Side-chain chemistry at a nanobody interface with RimM

How does a binder cover a surface where hydrophobic side chains, charges and exposed backbone lie side by side? This site on the ribosome maturation factor RimM, from Bacillota, presents all three, spread over strands and loops that include an acidic C-terminal tail. Burying nonpolar surface is generally favorable, but a polar group stripped of water needs a new partner.

The target sequence: MIKQYLETGKIVGTHGIKGMVRVQPWCDSGDFLCGFKYFYLDNKGAERLEALKVQPHGNIALIAFKGTDSIEKAEKLRGRIIYINRNDANLPSGRYFIEDLIGCAVFNADSGENYGVISEVSATGANDVWHISGGGREYLLPAIDEVVINADIENEKVFIRPMKGIFDDED

The starting binder, a nanobody (VHH) of 116 residues: EVQLVESGGGLVQPGRSLTLSCAASGFTDGILLMGWYRQAPGKQRELVAAIFGGITFYADSVKGRFTISRDNAKNSIYLQMNSLRPEDTALYYCAATGREPLRAYWGQGTQVTVSS

Predicted structure:
Amino acid sequence: MIKQYLETGKIVGTHGIKGMVRVQPWCDSGDFLCGFKYFYLDNKGAERLEALKVQPHGNIALIAFKGTDSIEKAEKLRGRIIYINRNDANLPSGRYFIEDLIGCAVFNADSGENYGVISEVSATGANDVWHISGGGREYLLPAIDEVVINADIENEKVFIRPMKGIFDDED
Amino acid sequence: EVQLVESGGGLVQPGRSLTLSCAASGFTDGILLMGWYRQAPGKQRELVAAIFGGITFYADSVKGRFTISRDNAKNSIYLQMNSLRPEDTALYYCAATGREPLRAYWGQGTQVTVSS
């Protein structure tokens, strides 16, 4: 079932004296978070925060929220999970929310063989490794354009075509 | 018979280095992906680093400190672990997905302990 509000990161600290927060993103990067004006502190859209500024900062993002203008206010947000509204997202082609991928059935794009379902996504900030489980077996596949041919999140199906191996000559 | 044989684990002090090796044998139609996962007591298994077709994947927690590499002649991968920290303490598993049949295999693991 597709969720309207998606977890996208965690507030892990404060930054500066004017109440910015440090956010560890759970998506591709802090740059993704720069595309949102509104964030939420719940999965129902009840606690909305307006972002006045979202700035990439190494492996995290710095966010200034309207009304959170002191260290004391920002510190009260530490540990909170932040969400985005799915309708506000403009994901690049071939990128997907991890929550949408979990449970999707994975098929060979040519033969139709069913490998099982995505059970885990190992995120790296750039390219991910998908864990697929089915029939007492497990598969580890890179989530790159050469392997992932089509992902139909609405119908919970993904189609793959493996092309290269680790020891194929790439020098 | 498919085998993944890890080596190189041990007890080391914080800030020191260690190299893990994983040799693969018994794959008849090649290996699609190889990598290292780790699991600390009471925690879920997590990806450390992986390699696919010349592309390397690193967990954010190890970027800049760990390097995965390959030796095509020996069907082996290595994990160079620099600037080790106590939080790197875990059982490190080699993992591989064979091309045909498409299937994941796991080694038995090698323990890395980083302690003063």
């Amino acid at each position: 079932m597709i969720k309207q509000y998606l977890e996208t990161g965690k507030i892990v600290g404060t930054h500066g004296i004017k109440g910015m927060v440090r956010v560890q993103p759970w998506c591709d990067s802090g740059d993704f978070l720069c595309g949102f004006k509104y964030f939420y502190l719940d999965n129902k859209g009840a606690e909305r925060l307006e972002a006045l500024k979202v700035q990439p900062h190494g492996n995290i993002a710095l966010i200034a929220f309207k009304g959170t203008d002191s260290i004391e206010k920002a510190e009260k947000l530490r540990g909170r999970i932040i969400y985005i509204n799915r309708n506000d997202a403009n994901l690049p082609s071939g990128r997907y929310f991890i929550e949408d991928l979990i449970g999707c059935a994975v098929f060979n794009a040519d033969s139709g063989e069913n490998y099982g379902v995505i059970s885990e996504v190992s995120a790296t900030g750039a390219n991910d490794v998908w864990h697929i489980s089915g029939g007492g077996r497990e598969y580890l596949l890179p989530a790159i354009d050469e392997v992932v041919i089509n992902a139909d999140i609405e119908n919970e199906k993904v189609f793959i075509r493996p092309m290269k191996g680790i020891f194929d000559d790439e020098d | 018979e498919v085998q993944l044989v890890e080596s190189g684990g041990g007890l080391v002090q914080p800030g020191r280095s260690l190299t893990l090796s994983c040799a693969a044998s018994g794959f008849t139609d090649g290996i699609l992906l190889m990598g290292w996962y780790r699991q600390a007591p009471g925690k879920q298994r997590e990806l450390v680093a992986a390699i696919f077709g010349g592309i390397t994947f690193y967990a954010d927690s190890v970027k800049g400190r760990f390097t995965i590499s390959r030796d095509n002649a020996k069907n082996s991968i290595y994990l160079q672990m620099n600037s080790l920290r106590p939080e790197d303490t875990a059982l490190y598993y080699c993992a591989a997905t064979g091309r045909e049949p498409l299937r994941a295999y796991w080694g038995q693991g090698t323990q890395v302990t980083v302690s003063s």

All structures and changes in binding described here are computed, and none has been confirmed by measurement. Numbering is sequential along each chain and follows no antibody scheme. Each candidate is made from, and compared with, the best design so far, called the baseline.

1. The sequence containing R99I is predicted to bind the target more tightly. In the binder's CDR3, Arg99 lies against target Lys164, hydrogen bonds to the Met163 backbone and forms a salt bridge with Asp168. Isoleucine gives up both polar links and rests against Met163 and Lys164, while binder Ile31 gains a backbone hydrogen bond with target Gly165. A compact hydrophobic group may be worth more here than a flexible charge competing with water. R99I enters the baseline.

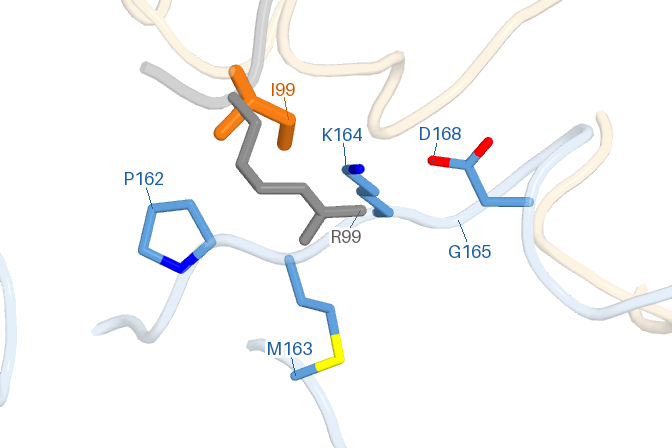
R99I, with the old side chain in gray, the new one in orange, and target residues including Met163, Lys164 and Asp168 in blue. Here and below, any dashes link polar atoms that lie close in one sampled model; a bond that most other predictions lack is treated as absent in the text.

2. With F57T, the modelled complex stays about as stable as before. Phe57, in CDR2, spreads across target Thr124, Asn127, Asp128, Val129 and Pro142. Threonine covers much less, but hydrogen bonds to Thr124 and to the backbone of Asn127. On this partly polar patch, the new bonds plausibly offset the lost packing. The baseline keeps Phe57.

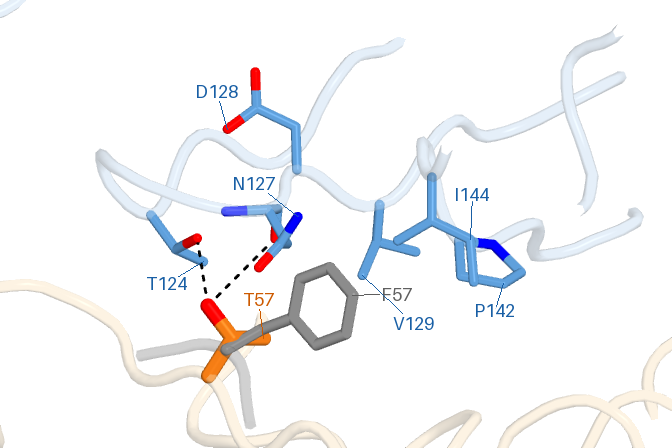
F57T beside target Thr124, Asn127, Asp128, Val129 and Pro142.

3. Carrying F52M, the binder is expected to bind the target less readily. The ring of Phe52, also in CDR2, spans a largely nonpolar patch formed by target Pro142, Ile144, Val147, Met163 and Gly165. Methionine retains only Pro142 and Ile144. Hydrophobicity alone seems insufficient, and the breadth of the ring probably lets it reach the target's tail as well. Phe52 stays.

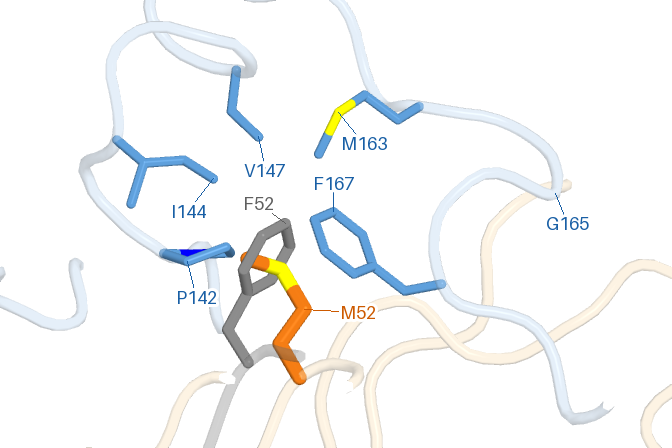
F52M among target Pro142, Ile144, Val147, Met163 and Gly165.

4. In the computational screen, L33A is predicted to weaken binding greatly. Leu33, in CDR1, sits against target Val129, Leu140 and Pro142, a hydrophobic stretch of the strands. With alanine, the binder cannot be placed reliably on the target, so there are no new contacts to interpret. A reasonable inference is that shortening the side chain removes an anchor. The mutation is dropped.

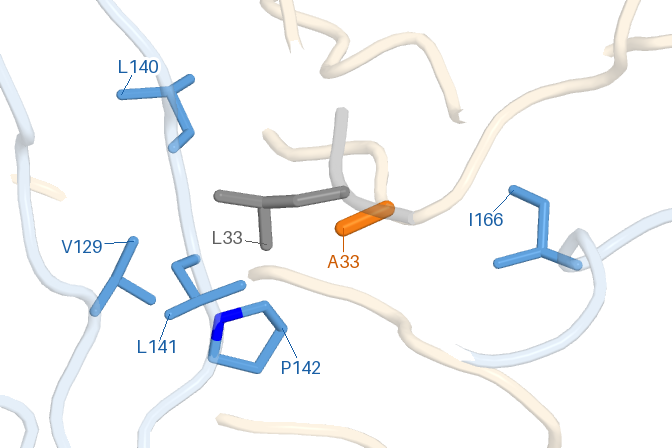
L33A with target Val129, Leu140 and Pro142.

5. The mutation modelled here is F57M, and it appears to enhance binding. Methionine keeps the ring's contacts with target Thr124, Asn127 and Pro142 but leaves Asp128 and Val129. Elsewhere, binder Leu32 exchanges target Met163 for Leu141 and Pro162, and binder Leu33 loses target Val129. These mixed changes do not clearly explain the gain, although a flexible chain may let the surrounding interface settle better. F57M joins R99I in the baseline.

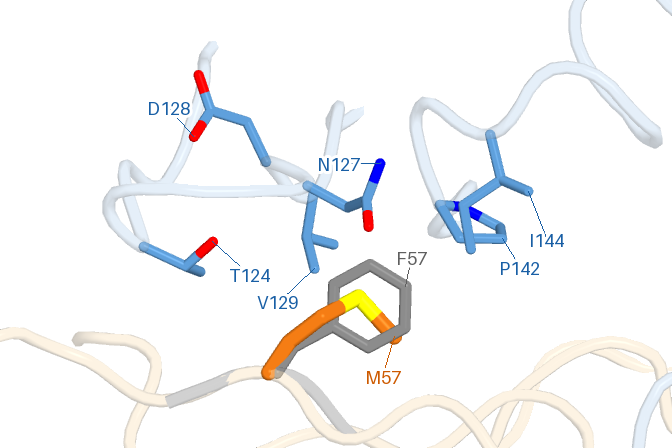
F57M near target Thr124, Asn127, Asp128, Val129 and Pro142.

6. The sequence containing A50G is predicted to bind far more loosely. Ala50, in CDR2, only grazes target Val129, and glycine makes no lasting contact. Binder Trp106 also loses its packing against target Glu138. So little lost contact hardly accounts for so large an effect. Glycine allows more backbone freedom and may loosen the binder's own structure. Ala50 is retained.

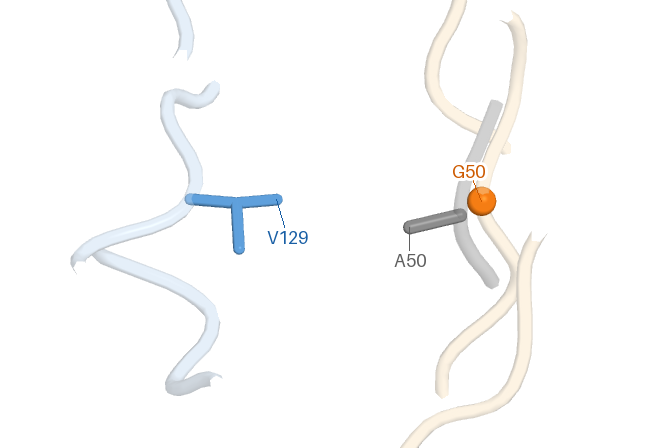
A50G opposite target Val129.

7. Owing to M34W, the computed complex weakens. Met34, in CDR1, nestles against Ile166 and Phe167 of the target's tail, whereas tryptophan finds no consistent partner. Binder Ile31 also loses its backbone hydrogen bonds with target Gly165 and Ile166, which suggests that the bulky indole displaces the tail. New polar links from binder Arg45 to target Glu120 and His131 apparently do not compensate. Met34 stays.

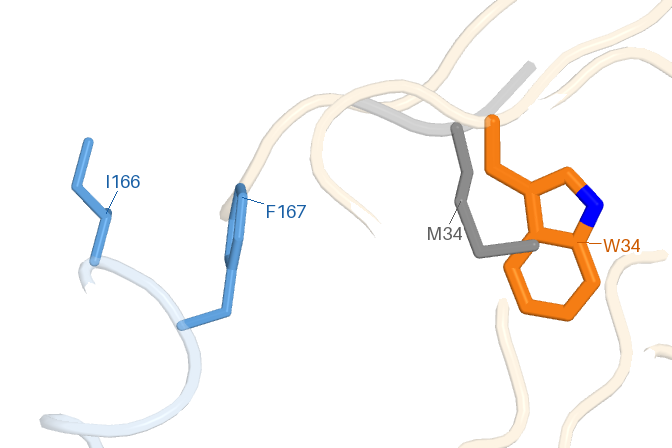
M34W beside target Ile166 and Phe167.

8. Carrying I31K, the binder is expected to bind much less readily. Ile31, in CDR1, touches target Ile166 and Phe167 while its backbone pairs with Gly165 and Ile166. Lysine keeps Phe167 and forms a salt bridge with target Asp168, and binder Asp29 gains another with target Lys164. However, the backbone pairing and the Ile166 contact disappear. The nonpolar side chain probably helps hold the tail in register, a job that charge pairing does not replace. The baseline is unchanged.

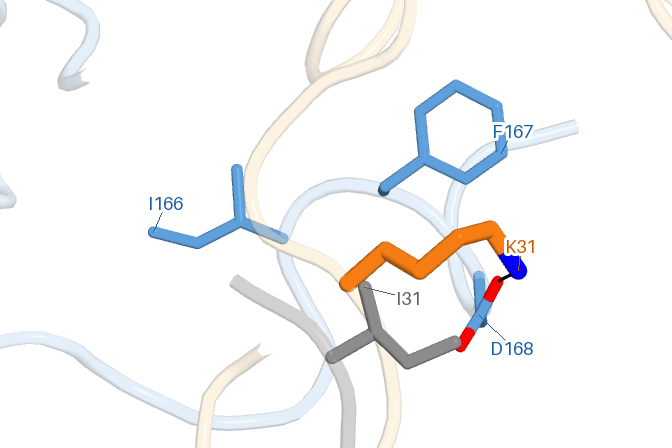
I31K with target Ile166, Phe167 and Asp168.

9. In the screen, T97F is predicted to weaken binding sharply. Thr97, in CDR3, hydrogen bonds to the backbone of target Leu140. The phenylalanine candidate yields no trustworthy arrangement of the complex, so the cause is uncertain. A rigid, wide ring may be hard to accommodate so close to the target strand. The mutation is not kept.

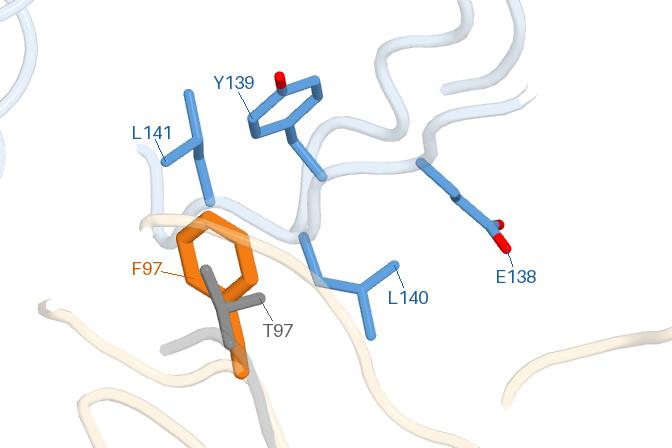
T97F alongside target Glu138, Tyr139, Leu140 and Leu141.

10. Modelling I99S suggests that it severely impairs binding. Ile99 leans on target Met163 and Lys164, but serine holds on to neither. Binder Leu32 also loses target Leu141 and Pro142, and the backbone bond from binder Ile31 to target Gly165 goes. Taken with R99I, this suggests that the position rewards nonpolar bulk, and that simply removing arginine's charge is not enough. Ile99 remains.

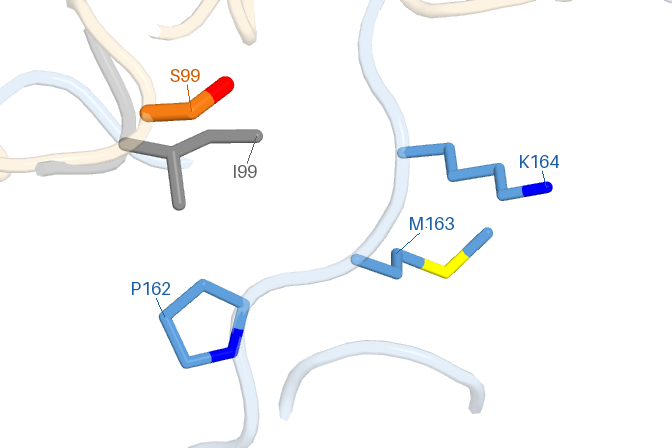
I99S near target Pro162, Met163 and Lys164.

11. The sequence containing A50V is predicted to hold the target far more loosely. Valine makes fuller contact with target Val129 than alanine does. Yet, among other shifts, binder Leu32 loses target Leu141 and Pro162, and binder Phe52 loses target Val147. The branched side chain may act as a wedge. Since glycine also fares poorly, the space seems suited to a methyl group, and Ala50 stays.

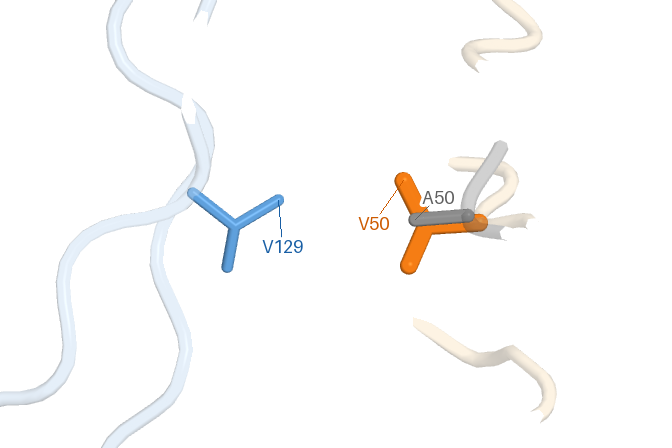
A50V opposite target Val129.

12. As a result of A104M, the modelled complex weakens. Ala104, in CDR3, touches target Glu138 and pairs with its backbone. Methionine preserves both interactions and extends to Tyr139 and Leu140, but the binder's framework residue Trp106 loses its packing against target Glu138 and Leu140. The longer chain appears to gain its contacts at a neighbor's expense. The mutation is dropped.

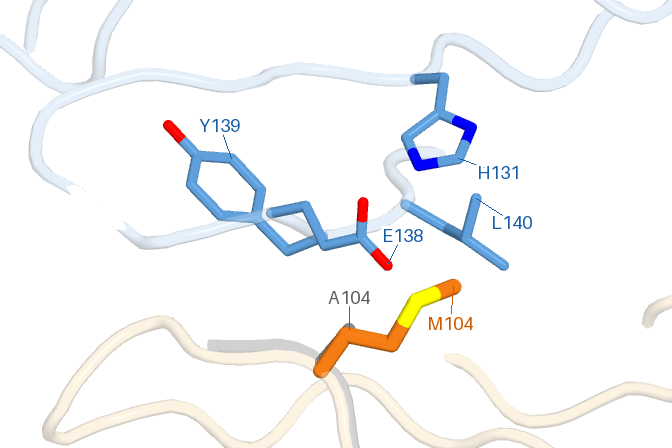
A104M with target His131, Glu138, Tyr139 and Leu140.

13. Carrying A104I, the binder is expected to engage the target less readily. Isoleucine keeps alanine's interactions with target Glu138 and reaches Leu140, while binder Arg103 picks up target Tyr139. Again binder Trp106 stops packing against Glu138 and Leu140. The same loss with a differently shaped side chain supports the inference that extra bulk crowds the tryptophan. Ala104 is retained.

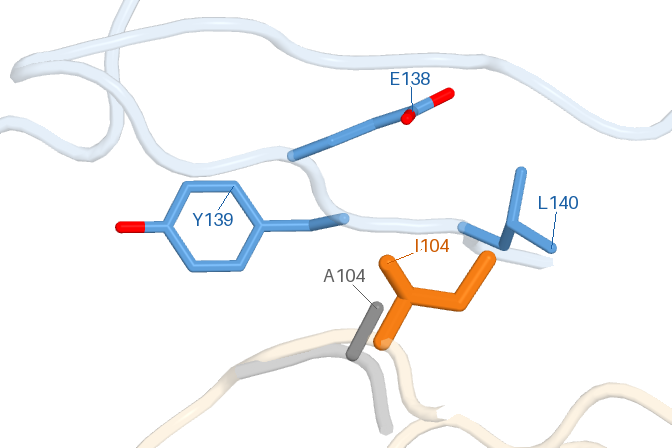
A104I beside target Glu138, Tyr139 and Leu140.

14. In the screen, T97M is predicted to strengthen binding. Threonine's hydrogen bond to the target Leu140 backbone gives way to methionine packing against Tyr139 and Leu140. That bond is therefore dispensable in the model. The contrast with phenylalanine probably reflects shape, since a slender, flexible chain can follow a surface that a ring cannot. T97M enters the baseline.

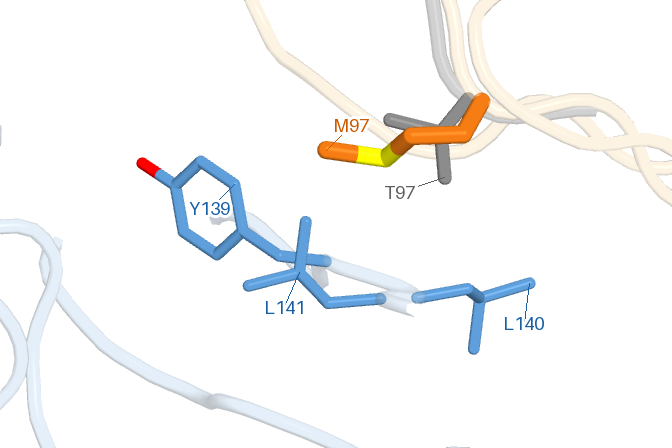
T97M alongside target Tyr139, Leu140 and Leu141.

15. The mutation modelled in this case is F52D, and it appears to impair binding. Aspartate touches only target Pro142, giving up the ring's contacts with Ile144, Val147, Met163 and Gly165. As with methionine at this position, reduced coverage is a likely cause, and placing a carboxylate against nonpolar surface may add a desolvation cost. Phe52 stays.

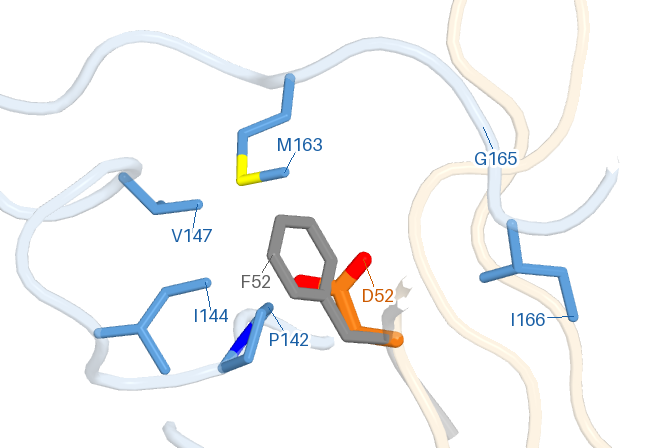
F52D among target Pro142, Ile144, Val147, Met163 and Gly165.

The best design overall combines R99I, F57M and T97M. It is predicted to bind far better than the starting nanobody, with moderate confidence in the modelled interface.

Its sequence: EVQLVESGGGLVQPGRSLTLSCAASGFTDGILLMGWYRQAPGKQRELVAAIFGGITMYADSVKGRFTISRDNAKNSIYLQMNSLRPEDTALYYCAAMGIEPLRAYWGQGTQVTVSS

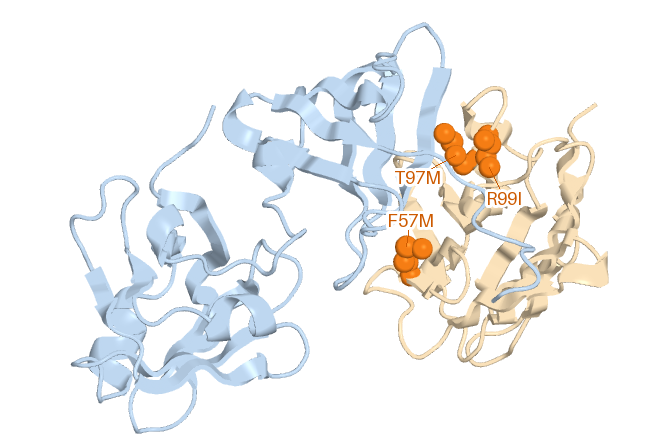
The whole final complex, with the target in pale blue, the binder in pale orange and the side chains from R99I, F57M and T97M as orange spheres.

What, then, does this target want? The predictions favor closely fitted hydrophobic side chains around a frame of backbone hydrogen bonds. On the target's strands, they favor a substantial aliphatic residue at binder position 33 and a flexible methionine at 97. Along the tail, they favor binder Ile31, Met34 and Ile99, with the aromatic Phe52 bridging the two regions. Binder position 57 is more tolerant, accepting threonine or phenylalanine but doing best with methionine.

The predictions also favor alanine at binder positions 50 and 104, where larger side chains add contacts but seem to disturb others. The binder changes they disfavor are glycine at 50, large rings at 34 or 97, small residues at 33 or 99, and charges in place of the hydrophobic groups at 31, 52 or 99, even where a salt bridge to the acidic tail is on offer.